# Substitutions in a minibinder against an HTH hxlR-type protein

The target was an HTH hxlR-type domain-containing protein from a Euryarchaeota archaeon.

Target sequence: MDNLSTEVCDPRYGEVDNILEQLTKSKALHILMILDRSNRPVRFSELKDILDAPSTTVSRRLKELEDCDLIQREKDDEGRLTLYGPTEDTESLSPIMELLFDWVSVRFERNGE

Starting binder sequence: SLYGKVLDPIKYKGKAEELDVPEDVIMDIMADRLKELSKTQPDAEEIVKKAIERLKAGETVLIIDADGKVVRLKLIN

A model of the two together, with the target as the first chain:
């Protein structure tokens, strides 16, 4: 009845699970990659067009990512349009996301042969 | 499909996700609704116009989004 070799879960696994749950929602990683690669804050309508997704879906993902402190919202110079950009947390996550995409790409090419 | 429909807030008793959004986002949401409602409802433009008028007056509007979830929209600055 004993577990073979695992006695204690690292409490960081719960924190990792929480962030992964957020990142695996539809369009979430795509939004972060767009914002991280942009050289300026991005308008909602630009995100909507790139994602080709319903506006409420995009708005919901953006709110959730903002609540996780991965993106930030601001207004344009005239105060009329809503712009979105990455936070420092997303900038620090960027190399990790690139490694994941690279790993998946290599794995897919190997399995597709 | 119920996507884009306005729910009667007196009759609807279920959960609704709160979506507090600025005007430019509201206009994009309403453009999505107009496109969907126009497939089956000849008065889609009037329905959307009234929803925008309610939001600008400070009211909330209940809609069903593309995922089938009930969303309470509120306009913010």
């Amino acid at each position: 009845m004993d577990n073979l070799s695992t006695e204690v879960c690292d409490p960081r696994y719960g924190e990792v699970d929480n962030i992964l749950e957020q990142l695996t929602k539809s369009k979430a990683l795509h939004i972060l990659m767009i914002l991280d690669r942009s050289n300026r804050p991005v308008r909602f309508s630009e995100l909507k067009d790139i994602l080709d997704a319903p506006s409420t879906t995009v708005s919901r993902r953006l709110k959730e990512l903002e609540d996780c402190d991965l993106i930030q919202r601001e207004k344009d110079d005239e105060g009329r349009l809503t712009l979105y950009g990455p936070t420092e947390d997303t900038e620090s996550l960027s190399p990790i996301m690139e490694l994941l995409f690279d790993w998946v790409s290599v794995r897919f090419e190997r399995n597709g042969e | 499909s119920l996507y884009g429909k306005v729910l009667d807030p007196i009759k609807y008793k279920g959960k609704a996700e709160e979506l507090d959004v600025p005007e430019d986002v509201i206009m994009d949401i309403m453009a999505d609704r107009l496109k969907e409602l126009s497939k089956t409802q000849p008065d889609a433009e009037e329905i959307v116009k009234k929803a925008i008028e309610r939001l600008k007056a400070g009211e909330t509007v209940l809609i069903i989004d593309a995922d089938g979830k009930v969303v309470r929209l509120k306009l913010i600055n």

All structures and binding outcomes here were computed predictions, and none was measured in an experiment.

Round 1. N77→S changed the binder's last residue, a loop asparagine that only grazed the target's K75. Predicted binding stayed about the same, and the starting design remained the parent sequence, on which the next substitution was made. The serine had no lasting contact with the target, which suggested that the light touch on K75 had been worth little.

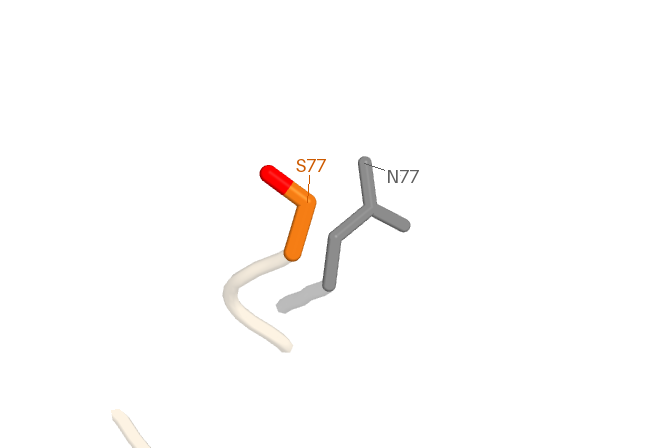
N77→S, with no target residue near enough to draw; close-ups show the old side chain in gray, the new one in orange and any target residues in blue. In every panel, a dashed line is a polar contact in that particular model; only those that persist from model to model count as bonds in the text.

Round 2. D65→S replaced an aspartate in the binder's second strand that rested against the target's T56 and formed a salt bridge with its R60. The substitution was expected to hurt and was dropped. The variant could not be placed on the target with confidence, so its contacts were unknown. Serine is both smaller and uncharged, and either difference could have mattered.

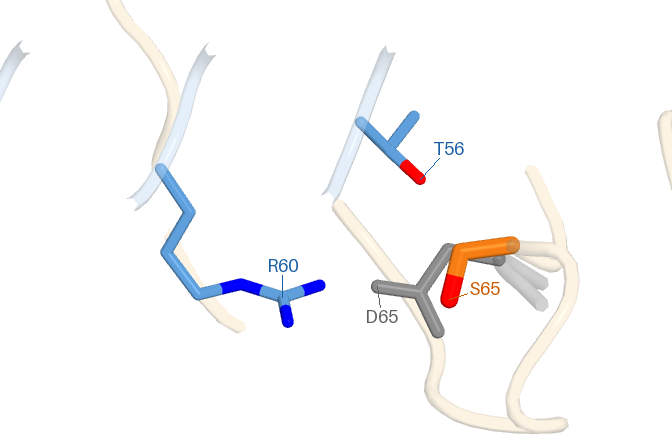
D65→S, shown with target residues T56 and R60.

Round 3. D28→N swapped an acid for its amide in the binder's first helix, where the aspartate lay against the target's F44 and used its backbone to hydrogen-bond to the target's S55. The variant was predicted to bind far more tightly and became the parent sequence. The asparagine made the same contacts, while the binder's D24 lost its hydrogen bonds to the target's T82, so contacts did not explain the gain. One possibility is that a neutral amide costs less than a charged carboxylate to pull out of water beside an aromatic ring.

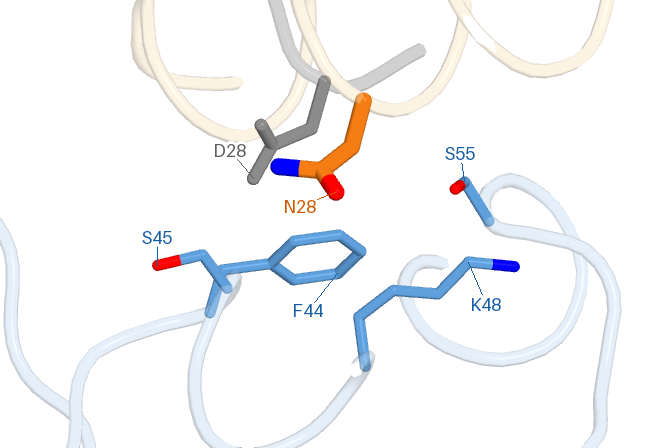
D28→N, shown with target residues F44, S45, K48 and S55.

Round 4. K49→Q removed a positive charge from the binder's second helix, at a position with no consistent target contact. Expected affinity hardly moved, and the lysine stayed. The glutamine did not engage the target either, probably because this position lay outside the interface.

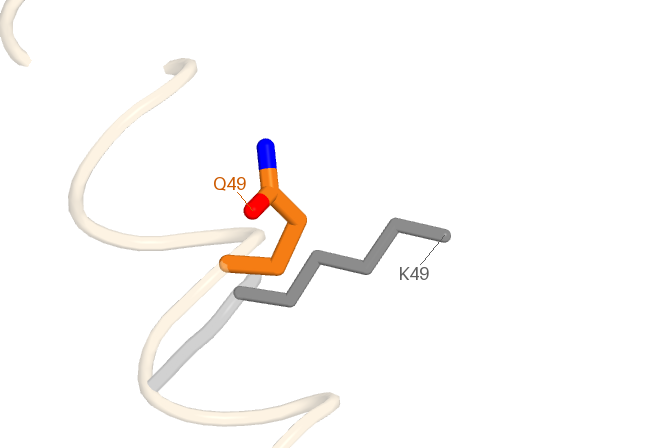
K49→Q, with no target residue close enough to draw.

Round 5. D24→S shortened a residue in the binder's first helix that, in the current parent sequence, formed a salt bridge with the target's R43. This was expected to reduce affinity and was not kept. The serine found no stable partner on the target, likely because it had neither the charge nor the reach to hold the arginine.

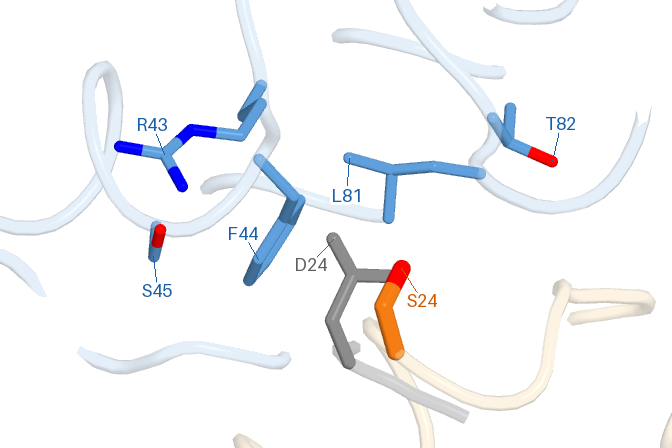
D24→S, shown with target residues R43, F44, S45, L81 and T82.

Round 6. D65→L put a hydrophobic side chain in place of the second-strand aspartate that touched the target's T56 and paired with its R60. Predicted binding was essentially unchanged, so the aspartate remained. The leucine leaned on both T56 and R60. Elsewhere, the binder's L19 traded the target's T56 for R60, its A66 left the target's P54, and its D20 gained a backbone hydrogen bond to the target's R73. Set beside the serine of round 2, this suggested that a side chain with enough bulk could make up for the missing salt bridge.

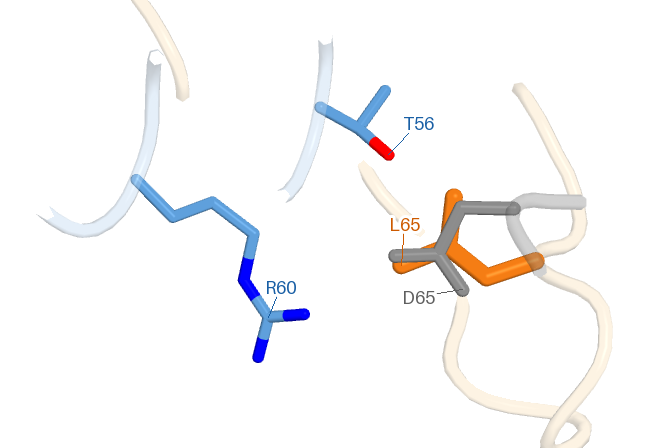
D65→L, shown with target residues T56 and R60.

Round 7. D24→E added a methylene group to the first-helix acid that paired with the target's R43. The substitution was expected to enhance affinity and was carried forward. The glutamate kept the salt bridge, lay along R43 and hydrogen-bonded to the target's S45, to which the binder's N28 now also made a hydrogen bond. With serine behind aspartate and glutamate ahead of it, the position seemed to favor a negative charge on a longer arm.

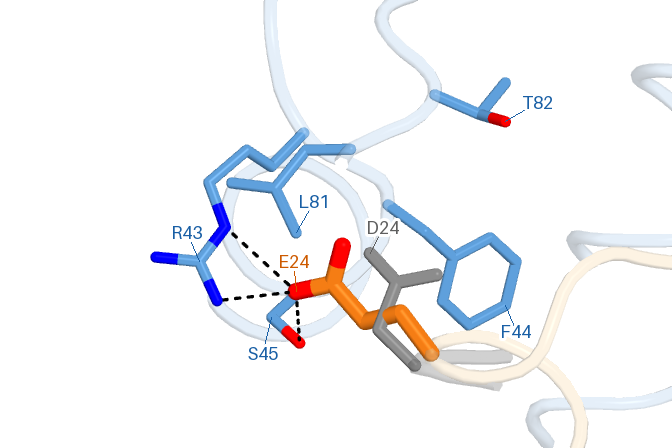
D24→E, shown with target residues R43, F44, S45, L81 and T82.

Round 8. V25→M exchanged a compact valine in the first helix, seated against the target's F44, for a long, flexible side chain. The variant was predicted to bind much more weakly and was discarded. The methionine reached the target's S59, L62 and Y84 as well as F44. The binder's E24 settled against the target's S45, while its L19 lost the target's T56. Extra contacts did not mean a better fit, and the longer side chain may have crowded a space that valine already filled well.

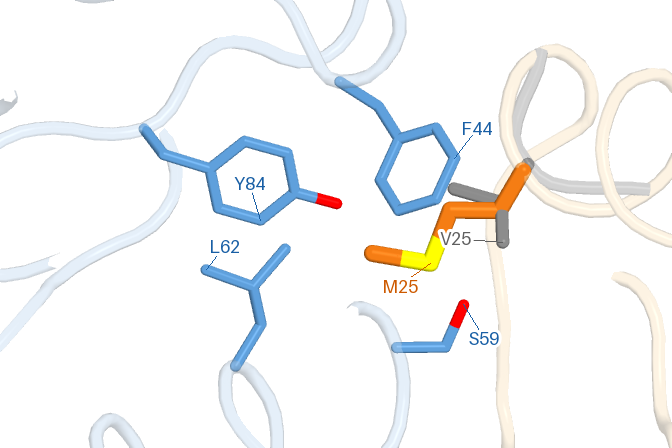
V25→M, shown with target residues F44, S59, L62 and Y84.

Round 9. A66→P placed a proline in a binder loop, where alanine had rested on the target's P54. It was expected neither to help nor to hurt, and the parent sequence stood. The proline kept the same contact, so the loop apparently accepted a stiffer residue without profiting from it.

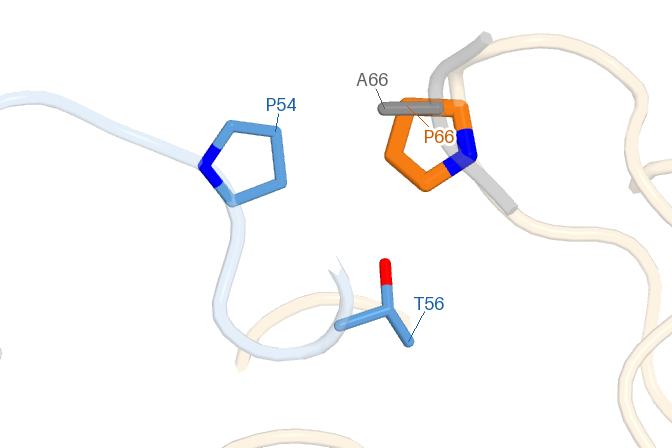
A66→P, shown with target residues P54 and T56.

Round 10. L19→F brought an aromatic ring into the binder's first strand, where leucine touched the target's T56 and S59. Tighter binding was predicted, and the substitution joined the parent sequence. The phenylalanine held those contacts and extended to the target's R60, and the binder's E24 came to rest against the target's S45. A broad, flat ring can lie well against an arginine side chain, so fuller coverage of this target helix was a likely reason.

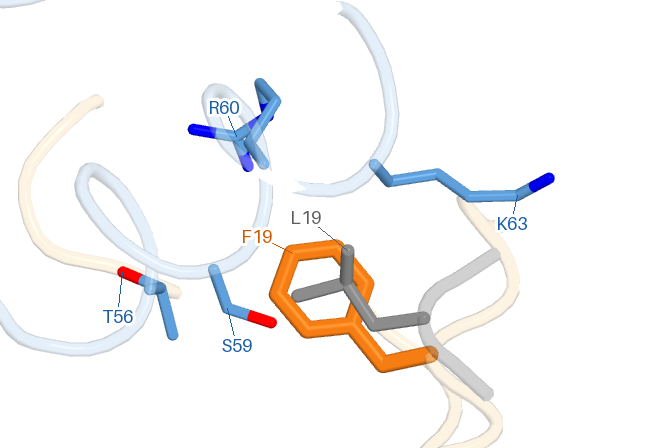
L19→F, shown with target residues T56, S59, R60 and K63.

Round 11. N77→W put a large aromatic residue at the binder's C-terminus, where the asparagine now brushed the target's K75 and T82. There was no real change in predicted affinity, and the substitution was left behind. For all its size, the tryptophan only skimmed K75. As in round 1, the chain end seemed too peripheral to matter.

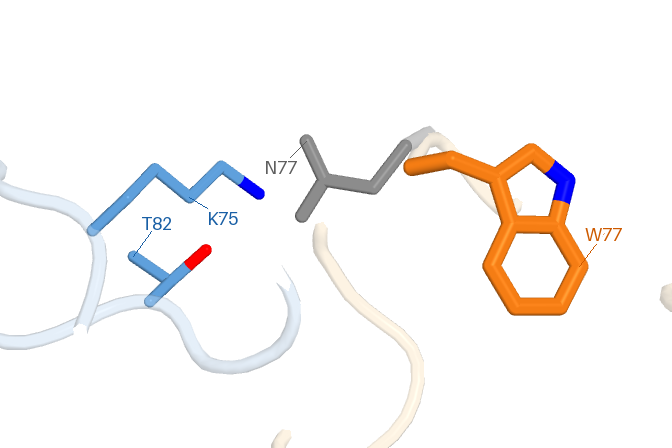
N77→W, shown with target residues K75 and T82.

Round 12. I76→M altered the neighboring loop residue, which made only glancing contact with the target's R73. The variant was predicted to bind about as well as the parent sequence, which was retained. The methionine met R73 just as faintly, so its added flexibility apparently brought nothing new within reach.

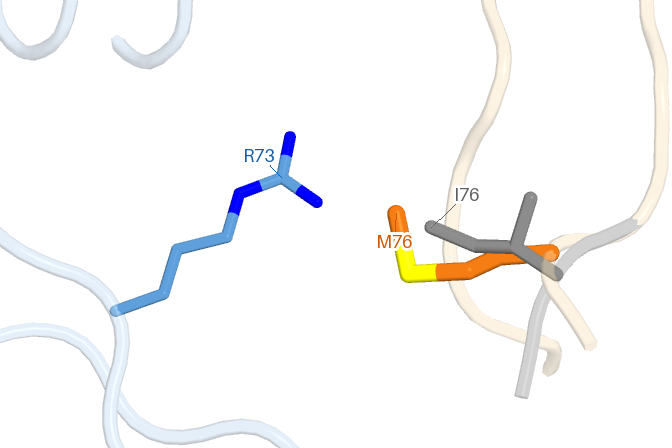
I76→M, shown with target residue R73.

Round 13. N28→D restored the original aspartate in the first helix. By now the asparagine sat against the target's F44, hydrogen-bonded to its S45 and made a backbone hydrogen bond to its S55. The reversal was expected to hurt badly, so asparagine stayed. The aspartate kept the F44 and S55 contacts but lacked the bond to S45. That loss may have contributed, but the large gain in round 3 had come without this bond, so an unfavorable charge here better fitted both results.

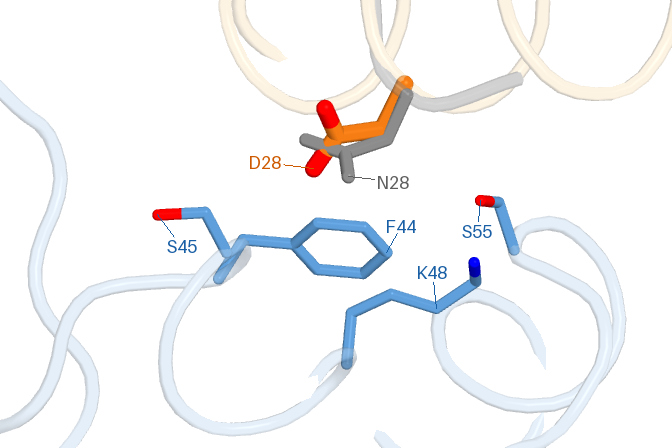
N28→D, shown with target residues F44, S45, K48 and S55.

Round 14. E17→N replaced a first-strand glutamate that ran alongside the target's R60 and formed a salt bridge with it. The prediction was for weaker binding, and the glutamate was kept. The shorter, neutral asparagine scarcely reached R60. The binder's K69 also no longer sat near that arginine, but any relief of repulsion between these positive charges seemed too small to repay the lost pairing.

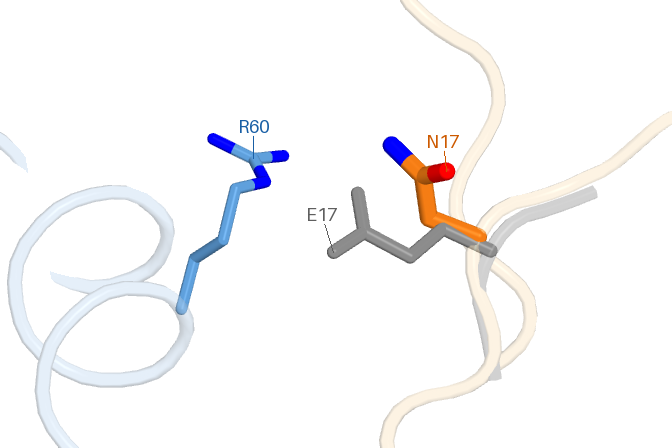
E17→N, shown with target residue R60.

Round 15. A66→I enlarged the loop alanine that lay against the target's P54. Expected affinity stayed level, and the parent sequence did not change. The isoleucine made only marginal contact with P54. Meanwhile the binder's D65 gained a hydrogen bond to the target's T56, and its K69 was no longer close to the target's R60. These small shifts may have cancelled out.

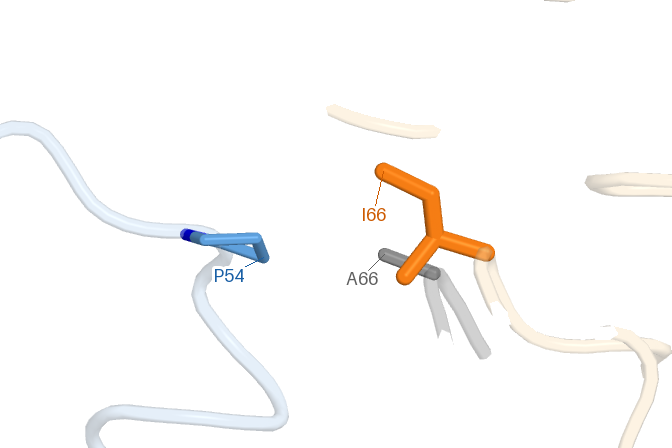
A66→I, shown with target residue P54.

Round 16. I76→L moved the branch point of the loop side chain that grazed the target's R73. This made no appreciable difference to predicted binding and was not adopted. The leucine touched R73 as lightly as isoleucine and methionine had, suggesting that the exact shape mattered little here.

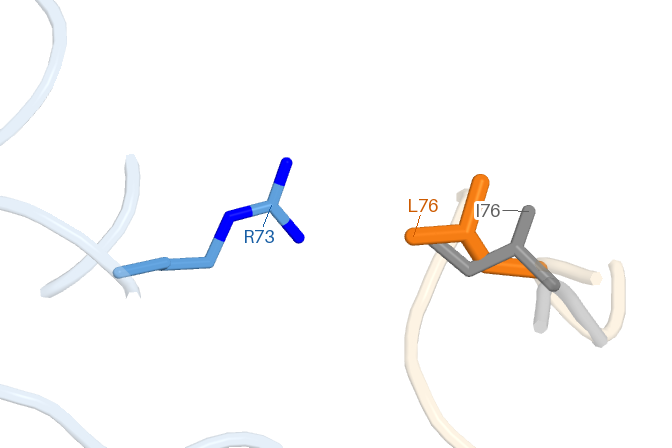
I76→L, shown with target residue R73.

Round 17. D20→H replaced a first-strand aspartate that just reached the target's R73. The variant and the parent sequence were predicted to bind similarly, so the aspartate stayed. The histidine had no persistent target contact. Unlike the binder's acids at 17 and 24, D20 had not been in a salt bridge, which probably explained why it could be spared.

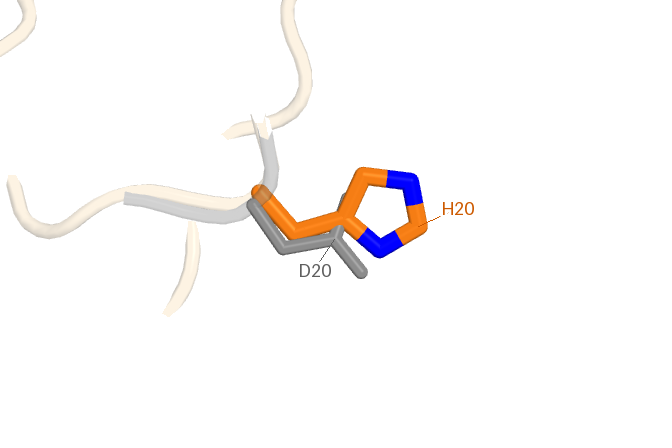
D20→H, with no target residue close enough to draw.

Round 18. I29→Y introduced a bulky aromatic residue into the first helix, where isoleucine nestled against the target's S55 and T56. It was expected to reduce affinity sharply and was rejected. The tyrosine kept those contacts and also touched and hydrogen-bonded to the target's S59. New hydrogen bonds linked the binder's E24 to the backbone of the target's S45, and the backbone of the binder's A66 to T56. However, the binder's F19 came away from T56 and S59, and its E17 no longer lay along the target's R60. The ring probably made room for itself at the first strand's expense.

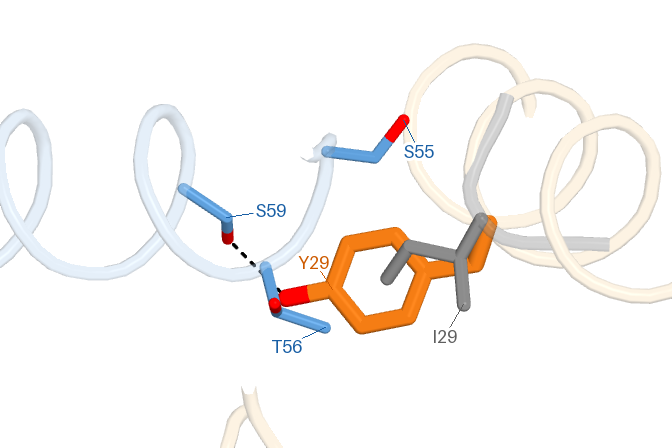
I29→Y, shown with target residues S55, T56 and S59.

The best design overall was the parent sequence established in round 10, carrying L19→F + D24→E + D28→N. It was predicted to bind far more tightly than the starting design, and its interface was modelled with confidence.

Final binder sequence: SLYGKVLDPIKYKGKAEEFDVPEEVIMNIMADRLKELSKTQPDAEEIVKKAIERLKAGETVLIIDADGKVVRLKLIN

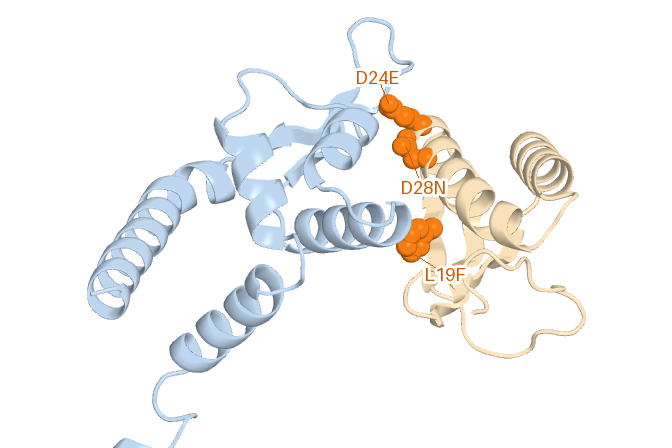
The whole final complex, with the target in pale blue, the binder in pale orange and the side chains from L19→F + D24→E + D28→N as orange spheres.

The predictions favored a binder whose first helix spanned the target's R43 to K48 and the nearby S55 and T56. On that helix, position 28 did far better with neutral asparagine than with aspartate beside the target's F44, and position 24 did best with a long acid that reached the target's R43 and S45. Compact, branched hydrophobic residues suited positions 25 and 29. The binder's D32 paired with the target's K48 and hydrogen-bonded to its S55, although that position was never varied.

The other part of the interface gathered around the target's T56, S59 and R60. Here the predictions favored an aromatic ring at binder position 19 and a glutamate at 17 to pair with R60. Position 65 accepted either aspartate or leucine, each of which engaged both T56 and R60. The substitutions tried at binder positions 20, 49, 66, 76 and 77 offered no expected gain.

For tighter predicted binding, the things to avoid were a negative charge at binder position 28, short neutral polar residues in place of the acids at 17, 24 and 65, and long or bulky side chains at 25 and 29, even when they added contacts.